Designing a minibinder for an Imm7 family immunity protein

The target is an Imm7 family immunity protein from Micromonosporaceae.

Target sequence: MYELHGWITLLDNTYESNFDTLDPMIQQLNSLINKAHWTTMSVELRPLNGTYHLSVDINANRKRDEARLADEILQFVADHLSGSYGILHDRDDERSDPPGPNAFRVRVIRRGQIVQESDNFLSPCRPLIED

Starting binder sequence: GEDDLARSRELLRNNPEYRRLNREIRALIYKLVDKSPQSIFAFHQLFMRDEDLEQWLQGKDPEALKQKLEALLS

Folding the sequences together gives this model.
């Protein structure tokens, strides 16, 4: 079993949005998002307050290409949208590296960096995103 | 959706007071973002369910949002 739950507020910088910078990067991000063709993966890009909010959800039998695309999206955001911030949780029943097969790995994206947190808050409260 | 995005961007482009308030709120958010992963998570839950945040996103009253962000920082 593999599951991933993540959200990112997408911002080009930490001070004030520059739409001439933001919008081309969102267009490229959309090209990545459009690769998500599996029924096991949901990627939603919502416009909010002059910028965008991204949610990513994976529910699969095994860690496969969905997780690779999620990593590619996360790296693109870190590289090109350095004002962005968010959290991704994933759990892999077959994981041998920390935090192991029974815990969620927590990754924080902020200020153009992705950091795996060693503090083990193991219970992802589902973000209270209601449709 | 797209109408809300266009409205938000018009306010950011053409309303100096809205731009100033938006920068102040962004600065408070980044104080939370820098504090801890728990602070980021708490802010996200507020962001998704709180009526004051929804009002700010619609260009309404940011003062209540600022007070809530400051409380999360304390």
């Amino acid at each position: 079993m593999y599951e991933l739950h993540g959200w990112i507020t997408l911002l080009d910088n930490t001070y004030e949005s520059n739409f001439d910078t933001l919008d081309p990067m969102i267009q490229q991000l959309n090209s990545l998002i459009n690769k998500a063709h599996w029924t096991t993966m949901s990627v939603e890009l919502r416009p909010l307050n002059g910028t965008y909010h991204l949610s990513v959800d994976i529910n699969a039998n095994r860690k496969r290409d969905e997780a690779r695309l999620a990593d590619e999206i996360l790296q693109f955001v870190a590289d090109h949208l350095s004002g962005s911030y968010g959290i991704l949780h994933d759990r892999d029943d077959e994981r041998s590296d920390p935090p192991g097969p029974n815990a969620f790995r927590v990754r924080v994206i902020r200020r153009g960096q992705i950091v795996q947190e060693s503090d083990n808050f193991l219970s992802p409260c589902r973000p209270l995103i209601e449709d | 959706g797209e109408d809300d995005l266009a409205r938000s961007r018009e306010l950011l482009r053409n309303n100096p007071e809205y731009r100033r308030l938006n920068r102040e709120i962004r600065a408070l958010i980044y104080k939370l973002v820098d504090k801890s992963p728990q602070s980021i998570f708490a802010f996200h839950q507020l962001f998704m369910r709180d009526e004051d945040l929804e009002q700010w996103l619609q260009g309404k009253d940011p003062e209540a949002l600022k007070q809530k962000l400051e409380a999360l920082l304390s």

Every structure and every effect on binding described here comes from computation, not experiment.

Q: How does the binder variant with His44→Tyr and Leu57→Phe compare with its parent, the starting design, in predicted affinity?

A: It matches the parent closely. His44, in the binder's third helix, rests against target Trp7. Tyrosine keeps that contact, reaches target His53, Tyr85 and Gly86, and hydrogen bonds to Thr9 and the Tyr85 backbone. In the fourth helix, Phe57 touches target Leu48 as well as Asn49. The added contacts bring no net benefit, so the parent stays.

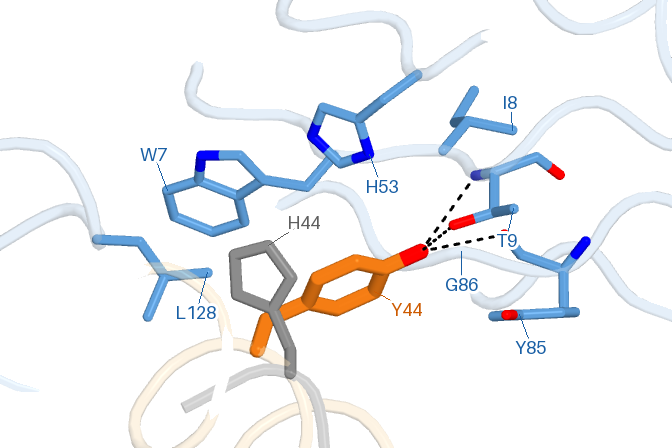
His44→Tyr near target Trp7, Thr9, His53 and Tyr85, with the old side chain gray, the new one orange and target residues blue. The close-ups each come from a single predicted structure, whose polar contacts are dashed; the discussion ignores those that don't recur across predictions.

Q: Do Arg26→Thr and Gln38→Asn strengthen the binder's hold on the target?

A: No, predicted binding weakens, and both are dropped. From the second helix, Arg26 lies along target Leu11, Thr14, Tyr15 and Glu16, hydrogen bonding to Ser17 and the Asn13 backbone. Threonine is too short to span this loop and only grazes it. Asn38, in the third helix, sits more firmly against target Phe121 than glutamine did. Losing the arginine is the likelier cause, though the pair cannot be separated.

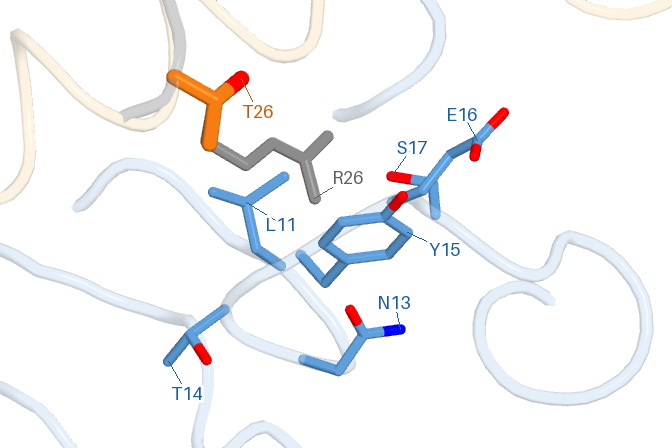
Arg26→Thr beside target Leu11 and the loop from Asn13 to Ser17.

Q: If we introduce Phe47→Tyr and Met48→Trp, should we expect the binder to improve?

A: No, expect no meaningful change. Both sit in the third helix. Phe47 lies against target Leu48 and His53, whereas tyrosine gives up Leu48 and hydrogen bonds to Asn49. Met48 only brushes target Arg46, while tryptophan covers Leu48 and His53. One ring may simply be taking over the other's job. The parent is retained.

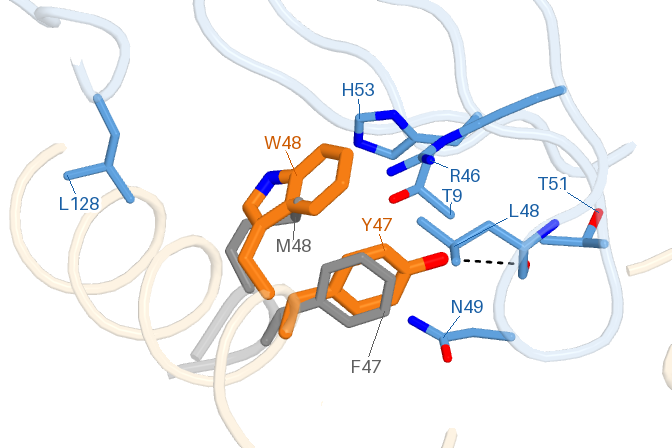
Phe47→Tyr and Met48→Trp near target Leu48, Asn49 and His53.

Q: Gain, loss or no change from Tyr30→Pro?

A: A large predicted loss, so tyrosine stays. Tyr30, in the second helix, fits against target Leu11, Thr14, Gly83 and Tyr85 and hydrogen bonds to the Gly83 backbone. Proline gives all this up for a glancing contact with target Arg111. It also lacks the backbone NH that a helix uses for hydrogen bonding, so it probably harms both the fold and the interface.

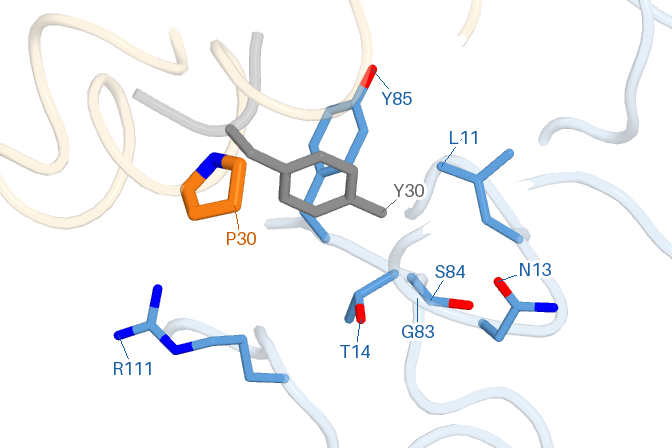
Tyr30→Pro near target Leu11, Thr14, Gly83, Tyr85 and Arg111.

Q: If Phe47→Leu is adopted, is it worth keeping for binding?

A: Yes, predicted binding improves, and this variant becomes the parent. The phenylalanine in the third helix leans on target Leu48 and His53, while leucine merely skims Asn49. The contacts do not explain the gain. A smaller side chain that favors helices may let the binder settle more comfortably, but that is conjecture.

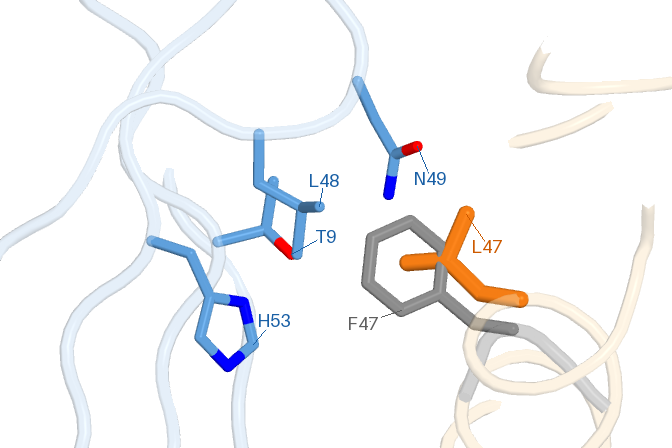
Phe47→Leu near target Leu48, Asn49 and His53.

Q: Should Val33→Asn go into affinity maturation?

A: No, it is predicted to undermine binding. Val33, in the second helix, nestles against target Tyr85 and Arg110, with a backbone hydrogen bond to the latter. Asparagine keeps only Tyr85, and binder Tyr30 loses target Leu11. A polar amide probably suits this spot between a ring and an arginine's long stem less well than compact, nonpolar valine.

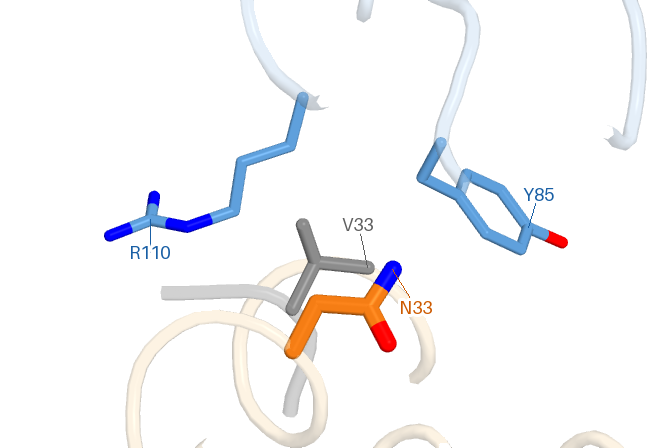
Val33→Asn beside target Tyr85 and Arg110.

Q: How does Ile40→Asp compare with the parent in predicted affinity?

A: It falls far short and is discarded. Ile40, in the third helix, presses on Trp7 and Ile87 in the target's strands. Aspartate finds no lasting partner, the binder shifts position, and its Leu12 and Tyr30 lose target Phe19 and Leu11. Burying a charge against nonpolar side chains is costly, which plausibly explains the move.

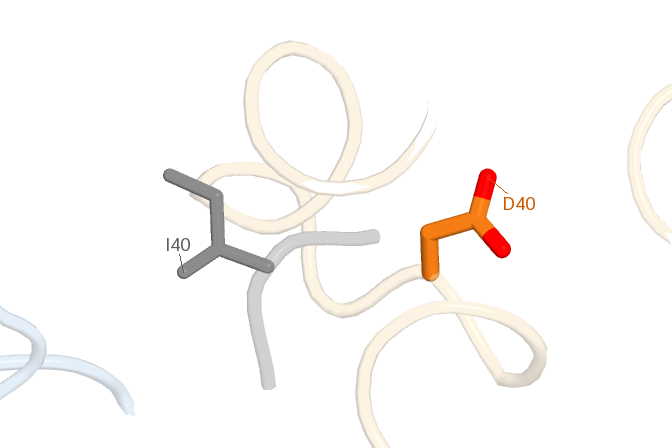
Ile40→Asp, with the old binder laid onto the new pose and no target residue close enough to be drawn.

Q: Does Met48→Glu strengthen the binder's hold?

A: No, modelled binding gets weaker, and methionine stays. Neither side chain makes a persistent target contact from this spot in the third helix, although binder Leu57 loses target Asn49. The contacts say little about why. An added negative charge may be unwelcome near a target that is acidic overall.

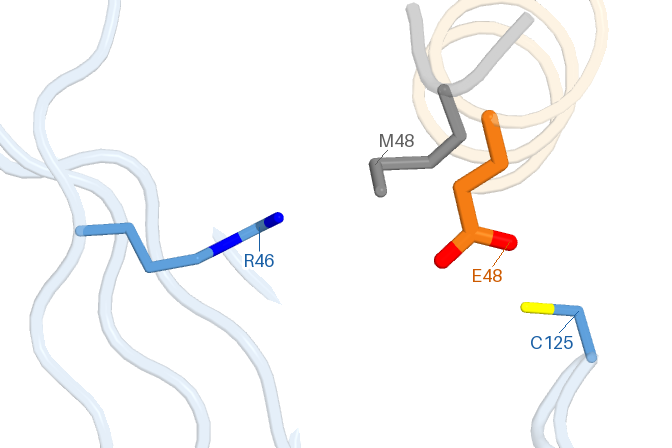
Met48→Glu near target Arg46 and Cys125.

Q: If we introduce Arg19→Tyr, should we expect an improvement?

A: No, expect a steep decline, so the parent stands. Arg19, in the second helix, makes only slight contact with target Glu16, while tyrosine lies against it and forms a hydrogen bond. However, binder Arg23 loses its salt bridge to Glu16, Arg26 its bond to the target's Asn13 backbone, and Leu12 its contact with target Phe19. The ring seems to disturb its neighbors while removing a charge that complements the glutamate.

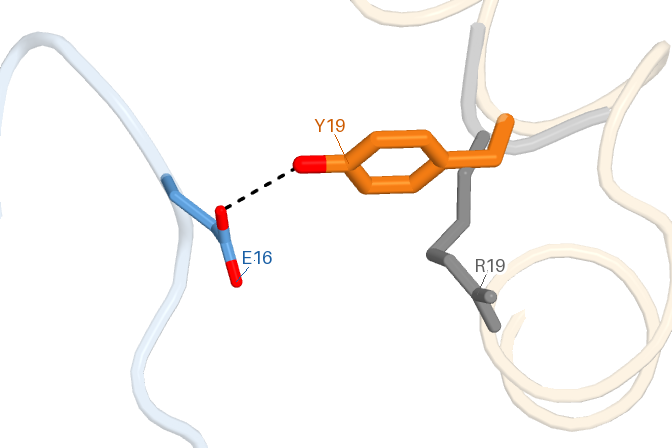
Arg19→Tyr beside target Glu16, with the old binder laid onto the new pose.

Q: Gain, loss or no change from Leu57→Ile?

A: A predicted loss, and leucine is kept. In the fourth helix, Leu57 touches target Asn49, while isoleucine touches Leu48 instead. Farther away, binder Tyr30 loses target Leu11 and Val33 loses its backbone bond to target Arg110. Branching closer to the backbone may alter how the helices sit, though such an effect could depend on the rest of the design.

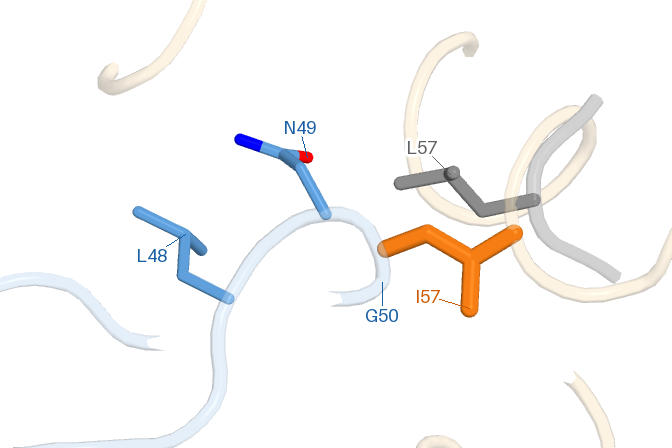
Leu57→Ile near target Leu48, Asn49 and Gly50.

Q: If Phe43→Leu and Leu53→Trp are adopted, are they worth keeping?

A: Yes, predicted binding improves, and both pass into the new parent. Leu43, in the third helix, meets target Tyr85 as phenylalanine did. In the fourth helix, Trp53 keeps leucine's contact with target Asn49 and adds a hydrogen bond, which the indole NH can donate and leucine's side chain cannot. Binder Met48 also gains target Leu48. The new bond is an appealing explanation, but neither mutation is tested alone.

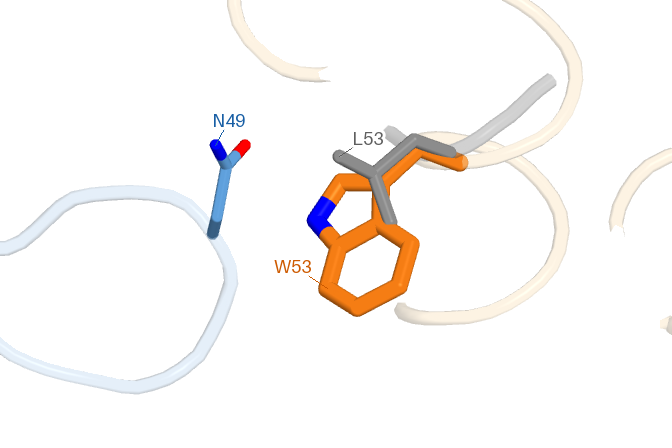
Leu53→Trp beside target Asn49.

Q: Should Val33→Leu and Ile40→Met go into affinity maturation?

A: No, together they are predicted to weaken binding. In the second helix, Leu33 adds target Ile87 and Val108 to valine's partners, Tyr85 and Arg110, but loses the backbone bond. In the third, Met40 leaves target Trp7 and Ile87 for Val108, Glu117 and Leu122. The binder shifts, and its Tyr30 and Pro37 lose target Leu11 and Val108. Both replacements are nonpolar, which suggests that shape matters here too.

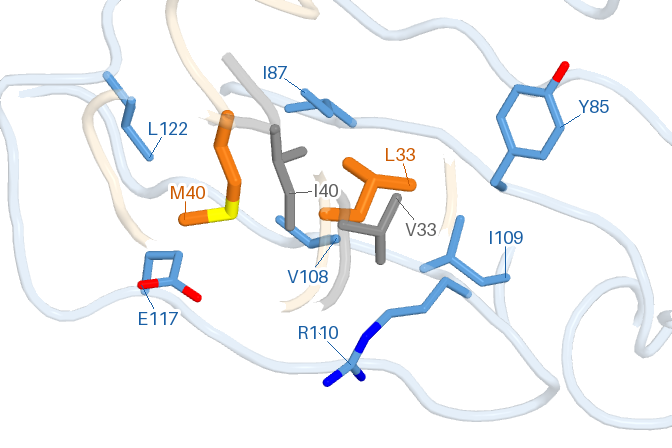
Val33→Leu and Ile40→Met near target Tyr85, Ile87, Val108, Arg110 and Leu122, with the old binder laid onto the new pose.

Q: How does the variant with Glu2→Lys and Leu57→Ile compare in predicted affinity?

A: It is about level with the parent, which stays. Glu2, in the first helix, rests on target Pro47, which lysine scarcely reaches. This time Ile57 keeps leucine's contact with target Asn49. The earlier penalty for isoleucine may depend on a background that now includes Leu43 and Trp53, or Lys2 may offset it.

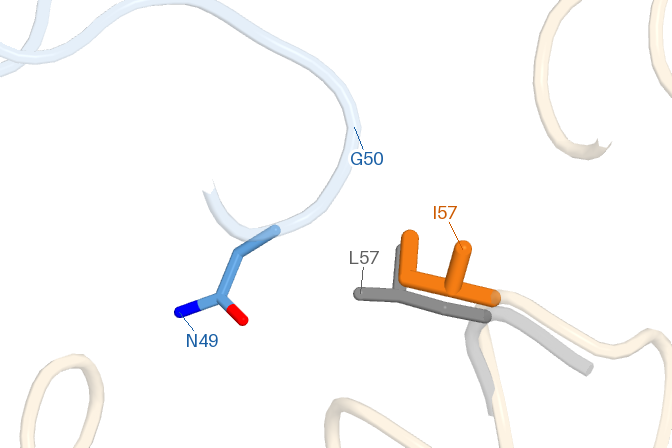
Leu57→Ile near target Asn49 and Gly50.

Q: Do Arg9→Ser and Trp53→Phe strengthen the binder's hold?

A: No, predicted binding becomes much weaker, and both are rejected. Arg9, in the first helix, lies against target Phe19 and forms a salt bridge with Asp23. Serine does neither and only brushes target Pro47, Gly50 and Thr51. In the fourth helix, Phe53 has no side-chain donor and loses tryptophan's hold on target Asn49 altogether. Two apparent anchors go at once, so their shares of the loss are unknown.

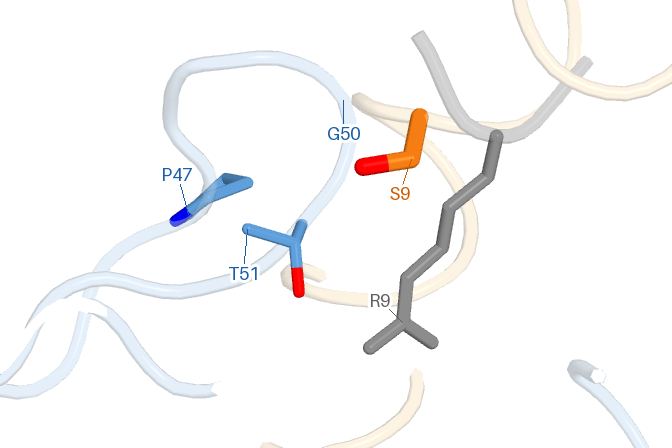
Arg9→Ser near target Pro47, Gly50 and Thr51, with the old binder laid onto the new pose.

Q: If we introduce Gly1→Ser and Trp56→Phe, should we expect the binder to improve?

A: Yes, improvement is expected, and this variant becomes the parent. At the binder's tip, serine just grazes target Pro47, as glycine did. Neither ring at position 56, in the fourth helix, keeps a steady target contact. Elsewhere, binder Leu5 trades target Gly50 for Phe19, Ser8 settles against Gly50 and hydrogen bonds to its backbone, and Leu57 loses target Asn49. The benefit seems indirect, perhaps a reseating of the first helix, and cannot be assigned to either mutation.

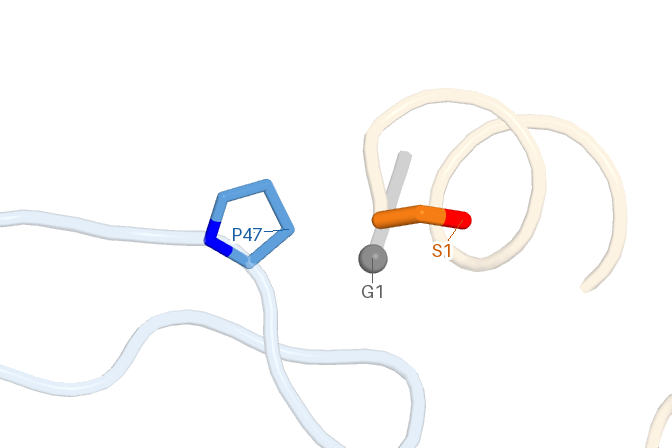
Gly1→Ser near target Pro47.

Q: Gain, loss or no change from Ile40→Thr and Leu43→Glu?

A: A large predicted loss, and neither is kept. Both lie in the third helix. Thr40 still touches target Trp7 and Ile87, while Glu43 retains target Tyr85 and adds a hydrogen bond to it. The first helix, however, loses its recently gained contacts. A hydroxyl and a carboxylate on this largely nonpolar surface probably cost more in lost contact with water than one bond repays.

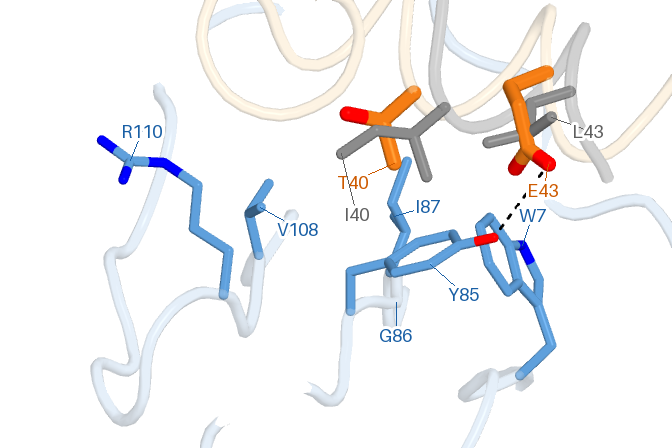
Ile40→Thr and Leu43→Glu near target Trp7, Tyr85 and Ile87.

The best design overall carries Gly1→Ser, Phe43→Leu, Phe47→Leu, Leu53→Trp and Trp56→Phe. It is predicted to bind far better than the starting design, with a confidently modelled interface.

Final binder sequence: SEDDLARSRELLRNNPEYRRLNREIRALIYKLVDKSPQSIFALHQLLMRDEDWEQFLQGKDPEALKQKLEALLS

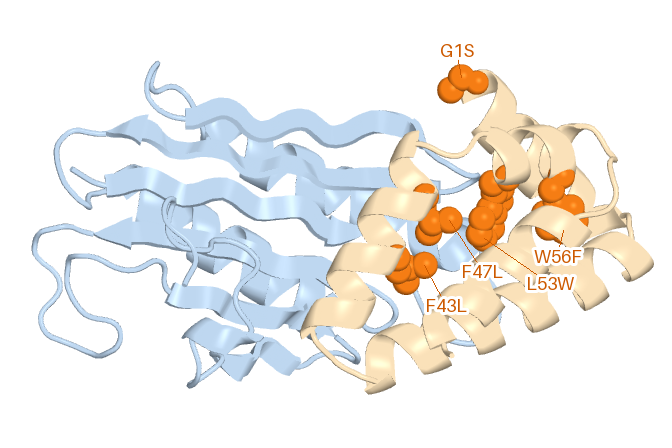
The final complex, with the target pale blue, the binder pale orange and side chains that differ from the start as orange spheres.

What does this target want, then? The predictions favor a closely fitted nonpolar center: binder Ile40 on target Trp7 and Ile87, Val33 on Tyr85 and Arg110, and Leu43 on Tyr85. Beside these, binder Tyr30 supplies both a ring and a hydrogen bond to the target's Gly83 backbone.

Around that center, they favor long, positive side chains, with binder Arg19 and Arg23 pairing with target Glu16, Arg26 spanning the same loop, and Arg9 meeting target Phe19 and Asp23. Near target Asn49, they favor leucine over phenylalanine at binder position 47 and a hydrogen-bonding tryptophan at 53. The evidence for positions 9, 26, 43 and 53 comes only from paired mutations, and Arg23 is never varied.

The predictions argue against polar or charged side chains in the center, lengthening those at 33 and 40 together, proline at 30, glutamate at 48, tyrosine at 19, and shortening the anchoring arginines. An extra contact appears worthwhile only when its chemistry suits the surface and the neighboring contacts survive.